# Mutating a minibinder against BAG family molecular chaperone regulator 1-like

Target, BAG family molecular chaperone regulator 1-like: IGEKSNPEEEVELKKLKNLEKSVEKIADHLKELKKELTGIQQGFLYKELQAEALCKLDRKVKATIEQCMKILEEIDTMILPENFKDNRLKRKGLVKKVQAFSAECDTVEENICQETEWLQSTKLALAE

Starting binder: SRARRARSARLYRRMRALYDRMPRSSPEGRELRRGMRANLRLRPLGSPGATDDENAALIARFA

A model of the two together, with the target as the first chain:
Amino acid sequence: IGEKSNPEEEVELKKLKNLEKSVEKIADHLKELKKELTGIQQGFLYKELQAEALCKLDRKVKATIEQCMKILEEIDTMILPENFKDNRLKRKGLVKKVQAFSAECDTVEENICQETEWLQSTKLALAE
Amino acid sequence: SRARRARSARLYRRMRALYDRMPRSSPEGRELRRGMRANLRLRPLGSPGATDDENAALIARFA
Repeated sequence: IGEKSNPEEEVELKKLKNLEKSVEKIADHLKELKKELTGIQQGFLYKELQAEALCKLDRKVKATIEQCMKILEEIDTMILPENFKDNRLKRKGLVKKVQAFSAECDTVEENICQETEWLQSTKLALAE
Repeated sequence: SRARRARSARLYRRMRALYDRMPRSSPEGRELRRGMRANLRLRPLGSPGATDDENAALIARFA
């Protein structure tokens, strides 16, 4: 009775489930980015290692930001009729999550910039 | 409406073009990303807002 399914609805649900897996990976990436940034901010690394860590972290956060934007762009191409209620709710939830993650990435990127400027300032003073 | 959705899509493409030309760590790039996110947030929900006017102003600032 409840086994009759709309093929179009199932195709879109599969896309959303794949996107959900990508969003879960972004959440994991962001968690690790924050841990790495915290470690750098606590100042236990040699200055040269700290500079290398910030550079690698900057590349990682930029890649994560682009992943967020690509997911949002893919969701934007989806056409979900109003009667695909579960799909529309899942899409709405994913959009909210990715928007929040992207904003968090912006904060991490800004903090990386601040740490890099601080390091450059102290490195210049010490290298003389 | 179709006209509003068409305008929103054009604004997104223009913001994306500007964003791709900018240093990725710039305050301007972050501001463009916020406008792009706001544009994309509204389009799937079918909810127009003042965001299109704000994004048009944003494009004019960084064009």

All structures and binding outcomes here are predictions from modeled complexes of target and binder, not measurements.

## Design 1: Tyr12 to Phe, Arg24 to Val

Do the binder mutations Tyr12 to Phe and Arg24 to Val improve binding?

Prediction: No, they make it far worse, leaving no reliable pose. Phe lacks the hydroxyl for Tyr12's hydrogen bond to target Glu73, and Val cannot replace loop residue Arg24's salt bridge with target Glu66. Either loss could matter. The starting binder remains the parent sequence, the best so far.

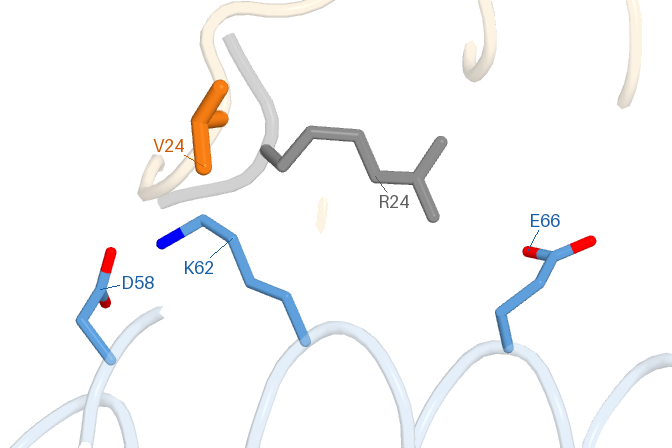
Arg24 to Val overlaid on the parent pose, with the old side chain gray, the new one orange and target Asp58, Lys62 and Glu66 blue. Throughout, dashed lines are the polar contacts of just the one model drawn; the description keeps to bonds found in a majority of the models.

## Design 2: Arg16 to Tyr, Leu40 to Phe

Do Arg16 to Tyr and Leu40 to Phe make this a better binder?

Prediction: No, a much worse one, with no dependable placement. In the parent, Arg16 on helix 1 pairs with target Glu66 and Glu73, while Leu40 on helix 2 rests against target Leu72 and Asp76. Phe preserves hydrophobic character, so the lost charge is the likelier cause.

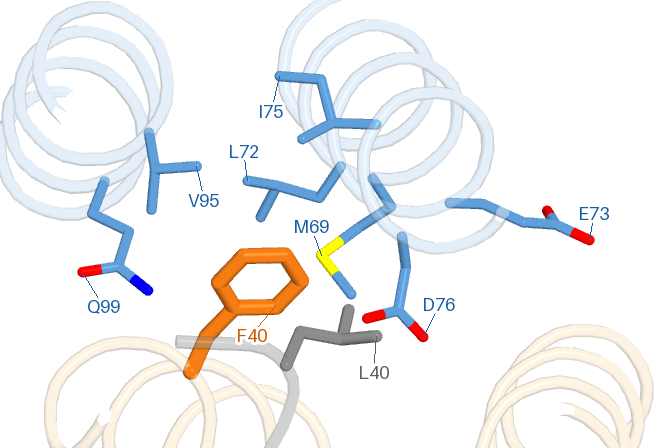
Leu40 to Phe near target Leu72, Glu73 and Asp76.

## Design 3: Arg16 to Gln, Arg24 to Phe

What would you expect from Arg16 to Gln with Arg24 to Phe?

Prediction: Expect far weaker binding; the model finds no convincing complex. Both arginines form salt bridges with target Glu66, and Arg16 also reaches target Glu73. Two neutral replacements probably leave this acidic patch without a partner.

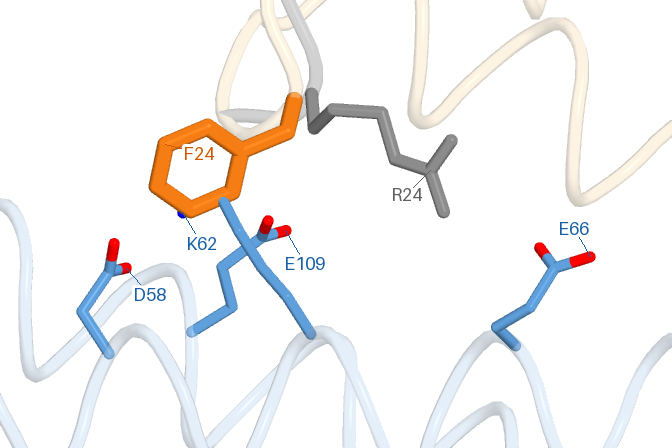
Arg24 to Phe overlaid on the parent pose, near target Lys62 and Glu66.

## Design 4: Leu40 to Phe, Pro44 to Leu

Could Leu40 to Phe and Pro44 to Leu boost affinity for the target?

Prediction: Yes, they likely boost it greatly, and this becomes the parent sequence. Phe40 keeps the contacts with target Leu72 and Asp76 and adds Glu73. Where Pro44 touched target Arg91, Leu44 meets Val95. Binder Tyr19 gains contact with target Met69 as binder Met36 loses it, and binder Arg30 and Leu45 pick up target Glu110 and Lys96, respectively.

Larger nonpolar side chains plausibly fill this surface better, and replacing proline may steady helix 2, though neither mutation can take sole credit. Phe40's presence here points further toward Tyr16 as the trouble in design 2.

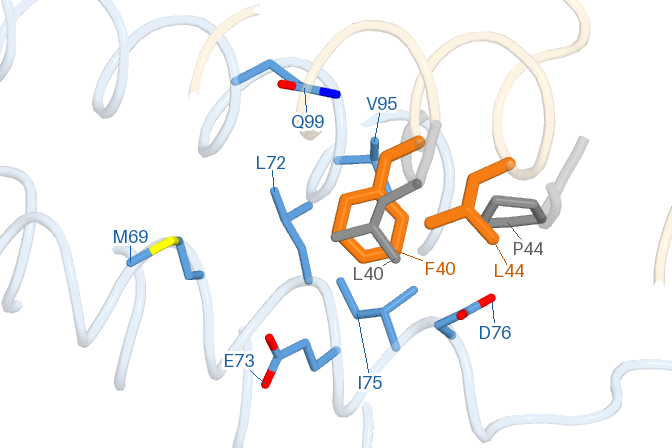
Leu40 to Phe and Pro44 to Leu near target Leu72, Glu73, Asp76 and Val95.

## Design 5: Leu44 to Met, Leu45 to Met

In the model, do Leu44 to Met and Leu45 to Met tighten or loosen the complex?

Prediction: They loosen it, and the parent stays. Position 44 shifts from target Val95 to Arg91. Leu45 lies against target Lys92, Val95 and Lys96, whereas Met45 keeps only Lys92. Branched leucine may fit around Val95 better than flexible methionine.

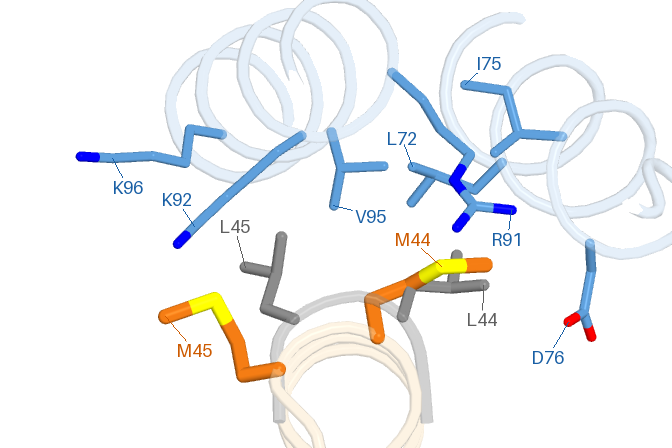
Leu44 to Met and Leu45 to Met near target Arg91, Lys92, Val95 and Lys96.

## Design 6: Arg16 to Tyr, Arg37 to Tyr

Do Arg16 to Tyr and Arg37 to Tyr improve binding?

Prediction: No, they make it far worse, and no trustworthy pose emerges. Arg37, on helix 2, forms a salt bridge with target Asp106 and hydrogen bonds with target Gln99 and Ser102. Losing its charge along with Arg16's probably weakens two separate anchors. The pair is dropped.

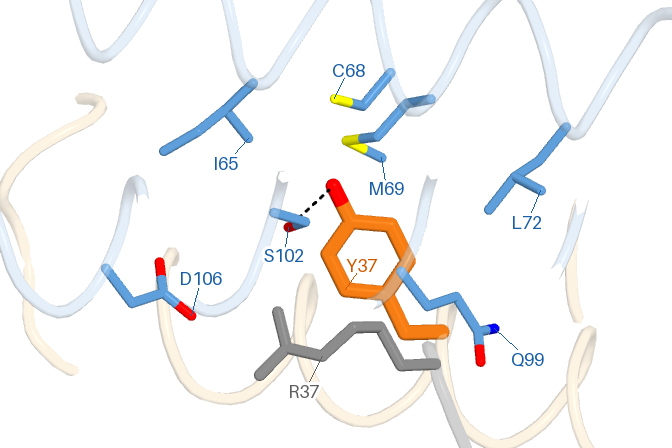
Arg37 to Tyr near target Gln99, Ser102 and Asp106.

## Design 7: Arg30 to Leu, Met36 to Lys

Do Arg30 to Leu and Met36 to Lys make this a better binder?

Prediction: No, a much worse one, whose position is uncertain. These helix 2 mutations remove Arg30's salt bridges with target Glu109 and Glu110 and put a charge where Met36 grazes target Met69. Lysine beside that nonpolar side chain may be costly, but the effects are not separated. The parent stays.

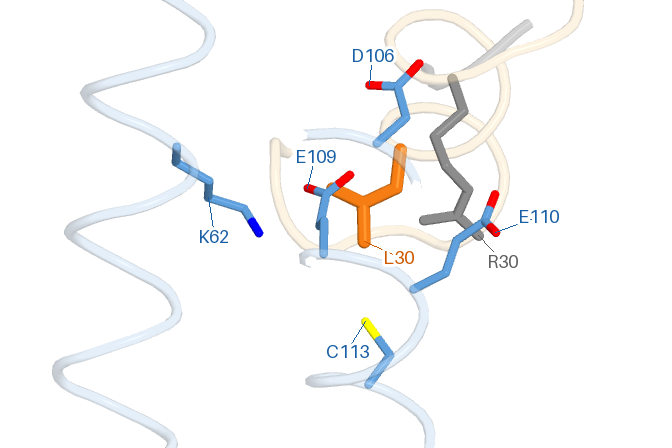
Arg30 to Leu overlaid on the parent pose, near target Glu109 and Glu110.

## Design 8: Arg16 to Lys, Leu45 to Ala

What would you expect from Arg16 to Lys with Leu45 to Ala?

Prediction: Expect much weaker binding, so neither is kept. Lys16 still touches target Met69 but loses the salt bridges to Glu66 and Glu73, suggesting that arginine's reach and broad charged tip matter. Small Ala45 also gives up leucine's contacts with target Lys92, Val95 and Lys96.

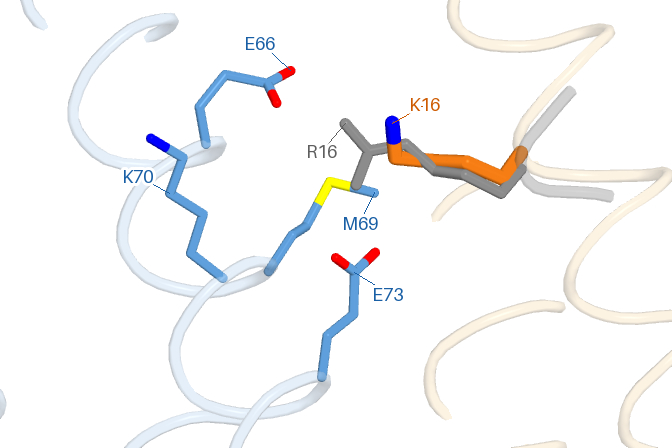
Arg16 to Lys near target Glu66, Met69 and Glu73.

## Design 9: Asn39 to Met, Asn55 to Ser

Could Asn39 to Met and Asn55 to Ser boost affinity for the target?

Prediction: Yes, they likely do, and this becomes the parent sequence. Neither position 39 on helix 2 nor position 55 on helix 3 has a lasting target contact before or after. Elsewhere, binder Met36 regains target Met69, and binder Leu44 adds target Ile75 and Asp76. The benefit may be indirect, since methionine favors helices more than asparagine does, but the contacts do not establish a cause.

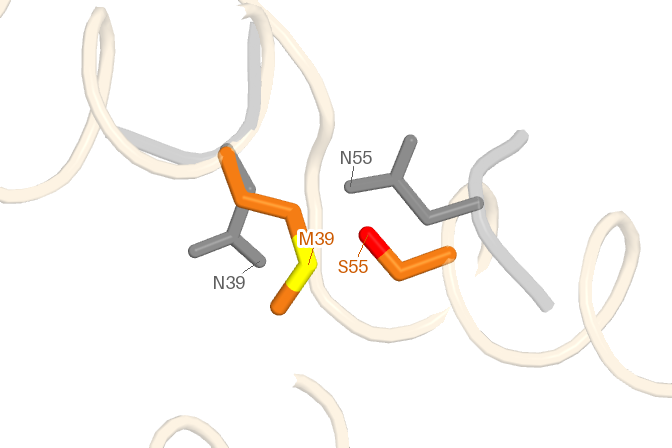
Asn39 to Met and Asn55 to Ser, with no target residue close enough to draw.

## Design 10: Arg24 to Leu, Arg33 to Ile

In the model, do Arg24 to Leu and Arg33 to Ile tighten or loosen the complex?

Prediction: They loosen it greatly, leaving no credible pose. Arg24 now only leans on target Lys62. Arg33, on helix 2, lies across target Ile65 and Met69 and pairs with Asp106 and Glu109. Isoleucine offers neither that length nor that charge, which may explain much of the loss. The parent stays.

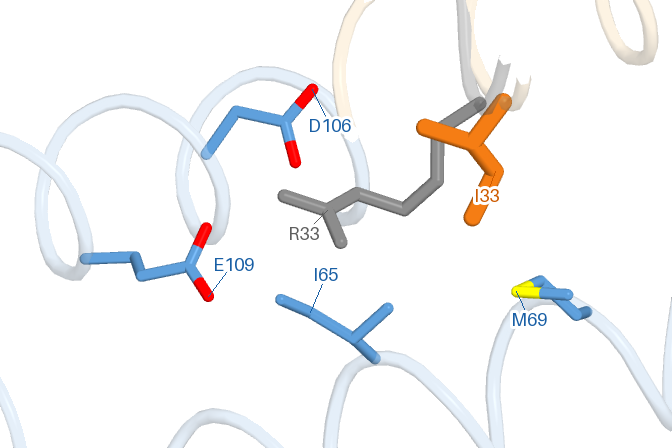
Arg33 to Ile overlaid on the parent pose, near target Ile65, Met69, Asp106 and Glu109.

## Design 11: Arg5 to Met, Arg16 to His

Do Arg5 to Met and Arg16 to His improve binding?

Prediction: No, they make it far worse and are dropped. Position 5 on helix 1 has no stable target contact either way, so suspicion falls on His16. Shorter and mostly uncharged, it only brushes target Met69 and Glu73, without arginine's salt bridges. Binder Arg30 also loses its pairing with target Glu109.

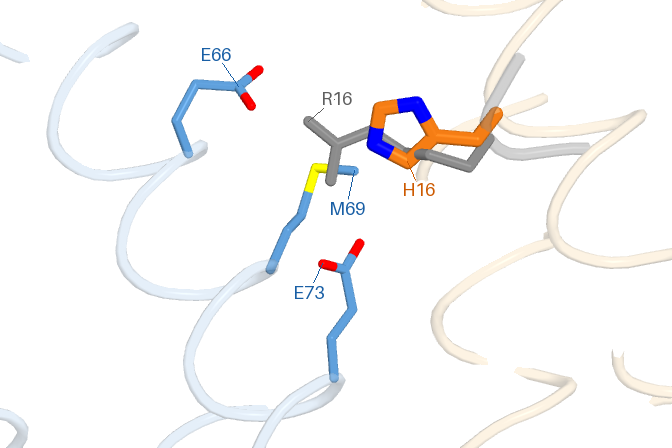
Arg16 to His near target Glu66, Met69 and Glu73.

## Design 12: Arg2 to Ala, Ser47 to Glu

Do Arg2 to Ala and Ser47 to Glu make this a better binder?

Prediction: No, it is about the same, so the parent stays. Neither original residue holds the target, and Ala2 does not either. Glu47 adds a salt bridge to target Lys96, but a pair formed from a loop may barely repay the cost of shedding water and losing mobility.

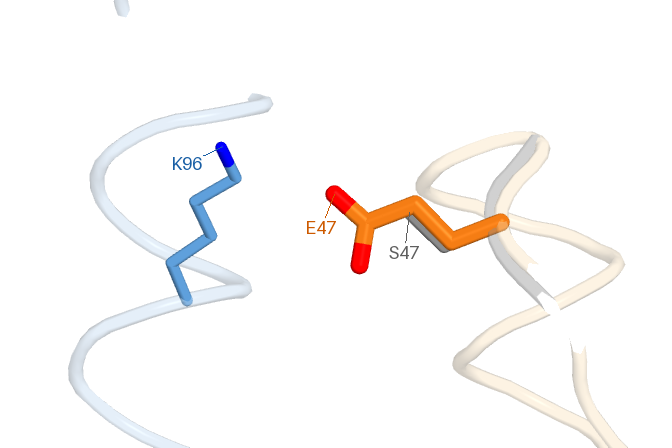
Ser47 to Glu near target Lys96.

## Design 13: Arg33 to Ser, Arg43 to Ile

What would you expect from Arg33 to Ser with Arg43 to Ile?

Prediction: Expect weaker binding, so neither is kept. Ser33 loses the salt bridges to target Asp106 and Glu109 and scarcely reaches Ile65 and Met69. Ile43, on helix 2, gives up arginine's salt bridge to target Asp76. Binder Arg37 gains contact with target Met69, but this apparently cannot offset the lost charges.

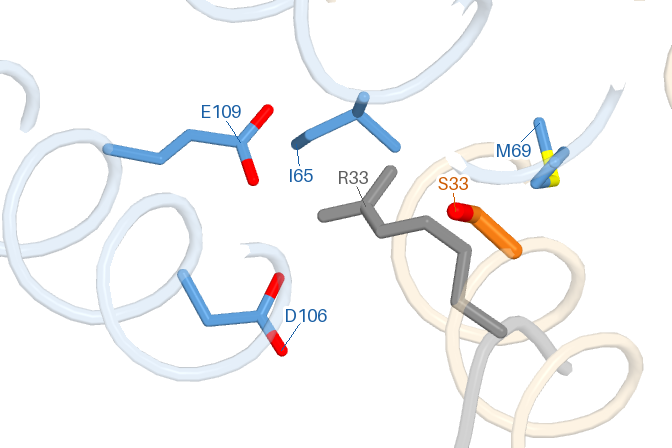
Arg33 to Ser near target Ile65, Met69, Asp106 and Glu109.

## Design 14: Arg14 to Gln, Arg30 to Ile

Could Arg14 to Gln and Arg30 to Ile boost affinity for the target?

Prediction: No, it likely stays level, and the parent is retained. Position 14 on helix 1 makes no lasting target contact either way. Ile30 abandons the salt bridges with target Glu109 and Glu110 at little apparent cost. They seem dispensable, which makes Lys36 the stronger suspect in design 7.

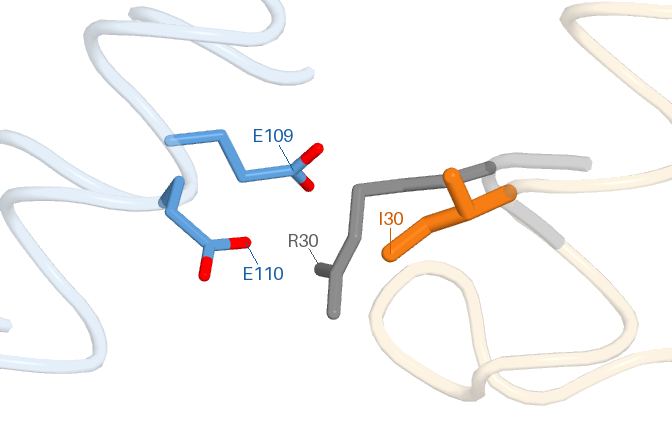
Arg30 to Ile near target Glu109 and Glu110.

## Design 15: Arg30 to Phe, Arg37 to Asp

In the model, do Arg30 to Phe and Arg37 to Asp tighten or loosen the complex?

Prediction: They loosen it sharply, with no reliable pose, and are dropped. Since position 30 can lose its charge, Asp37 is the likelier cause. It replaces the arginine paired with target Asp106 with a negative charge that should repel it. Bulky Phe30 may also contribute.

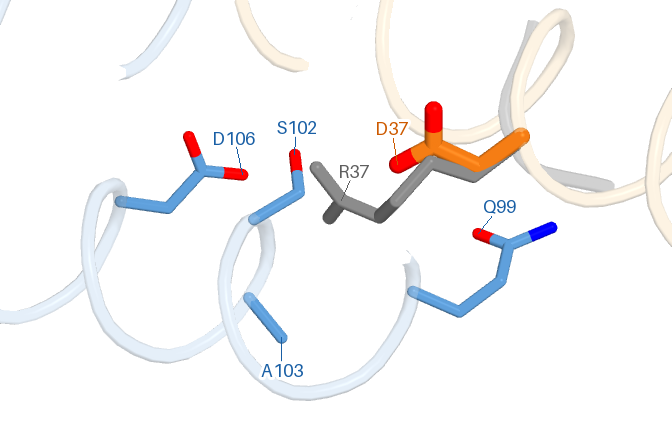
Arg37 to Asp overlaid on the parent pose, near target Gln99, Ser102 and Asp106.

## Design 16: Arg37 to Gln, Arg41 to Glu

Do Arg37 to Gln and Arg41 to Glu improve binding?

Prediction: No, they make it worse, so the parent stays. Gln37 retains the hydrogen bonds with target Gln99 and Ser102 but loses the close packing and the Asp106 salt bridge. Position 41 on helix 2 only skims target Gln99 either way. Hydrogen bonds alone seem insufficient at 37, though the charge reversal at 41 may share the blame.

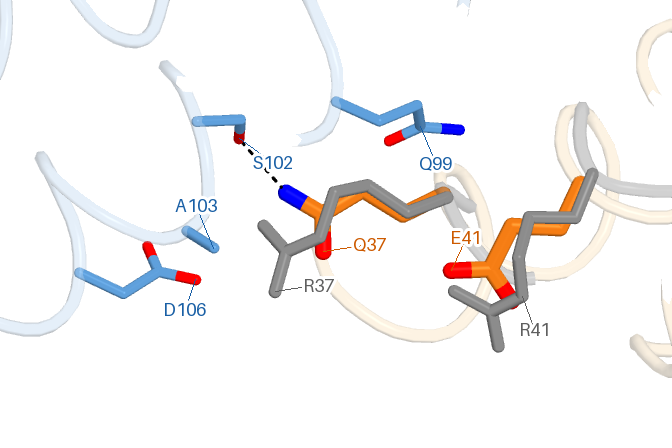
Arg37 to Gln and Arg41 to Glu near target Gln99, Ser102 and Asp106.

## Design 17: Arg16 to Ala, Phe40 to Leu

Do Arg16 to Ala and Phe40 to Leu make this a better binder?

Prediction: No, a far worse one, and neither is kept. Ala16 loses hold of target Glu66, Met69 and Glu73, while Leu40 keeps target Leu72 and Asp76 but not Glu73. Binder Tyr19 and Ser25 also release target Met69 and Lys62, respectively. As with every replacement of Arg16, the missing salt bridges are a plausible cause.

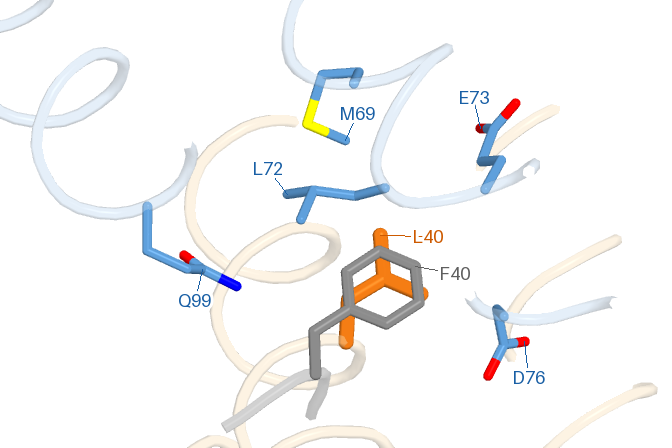
Phe40 to Leu near target Leu72, Glu73 and Asp76.

## Design 18: Arg5 to Lys, Arg37 to Lys

What would you expect from Arg5 to Lys with Arg37 to Lys?

Prediction: Expect roughly unchanged binding, so the parent stays. Position 5 still has no steady target contact. Lys37 preserves the Asp106 salt bridge and the hydrogen bonds with target Gln99 and Ser102, while its packing shifts to target Met69. A long, positive side chain appears sufficient here.

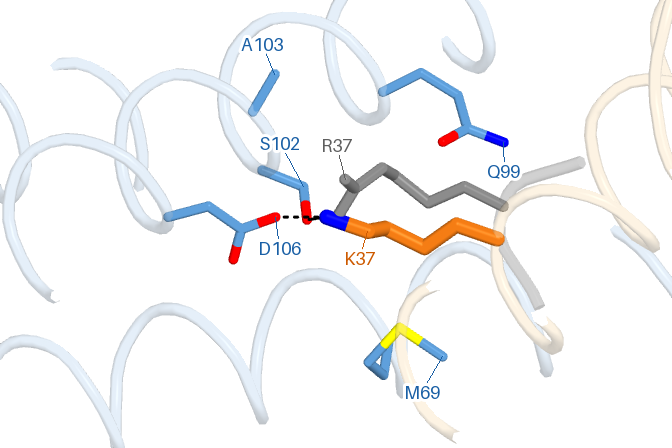
Arg37 to Lys near target Met69, Gln99, Ser102 and Asp106.

## What this target wants from a binder

The best design overall is design 9, predicted to bind far better than the start, with a confidently modeled interface. It carries Asn39 to Met, Leu40 to Phe, Pro44 to Leu and Asn55 to Ser.

Final binder: SRARRARSARLYRRMRALYDRMPRSSPEGRELRRGMRAMFRLRLLGSPGATDDESAALIARFA

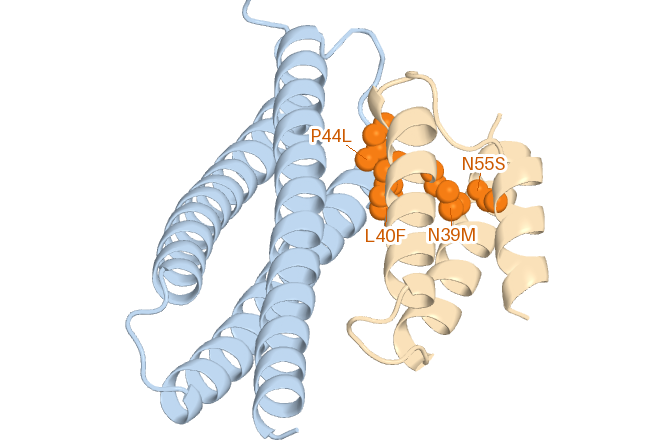
The whole final complex, with the target pale blue, the binder pale orange and the side chains that differ from the start as orange spheres.

The predictions favor long, positive binder side chains facing the target's acidic residues: Arg16 against Glu66 and Glu73, Arg33 against Asp106 and Glu109, and Arg or Lys at 37 against Asp106. Position 16 looks strictest, as every replacement fares far worse, although always alongside a second mutation. Binder Tyr12, Arg24 and Arg43 also seem worth keeping, on thinner evidence.

They also favor substantial nonpolar side chains on helix 2: Met36 against target Met69, Phe40 against Leu72, and Leu44 and Leu45 around Val95, with Met39 and helix 3's Ser55 as possible indirect support.

The modeled results argue against shortening or neutralizing the side chains at 16, 33 and 37, placing an acid at 37 or a lysine at 36, and swapping both leucines for methionine. Salt bridges at positions 30 and 47 appear to add little.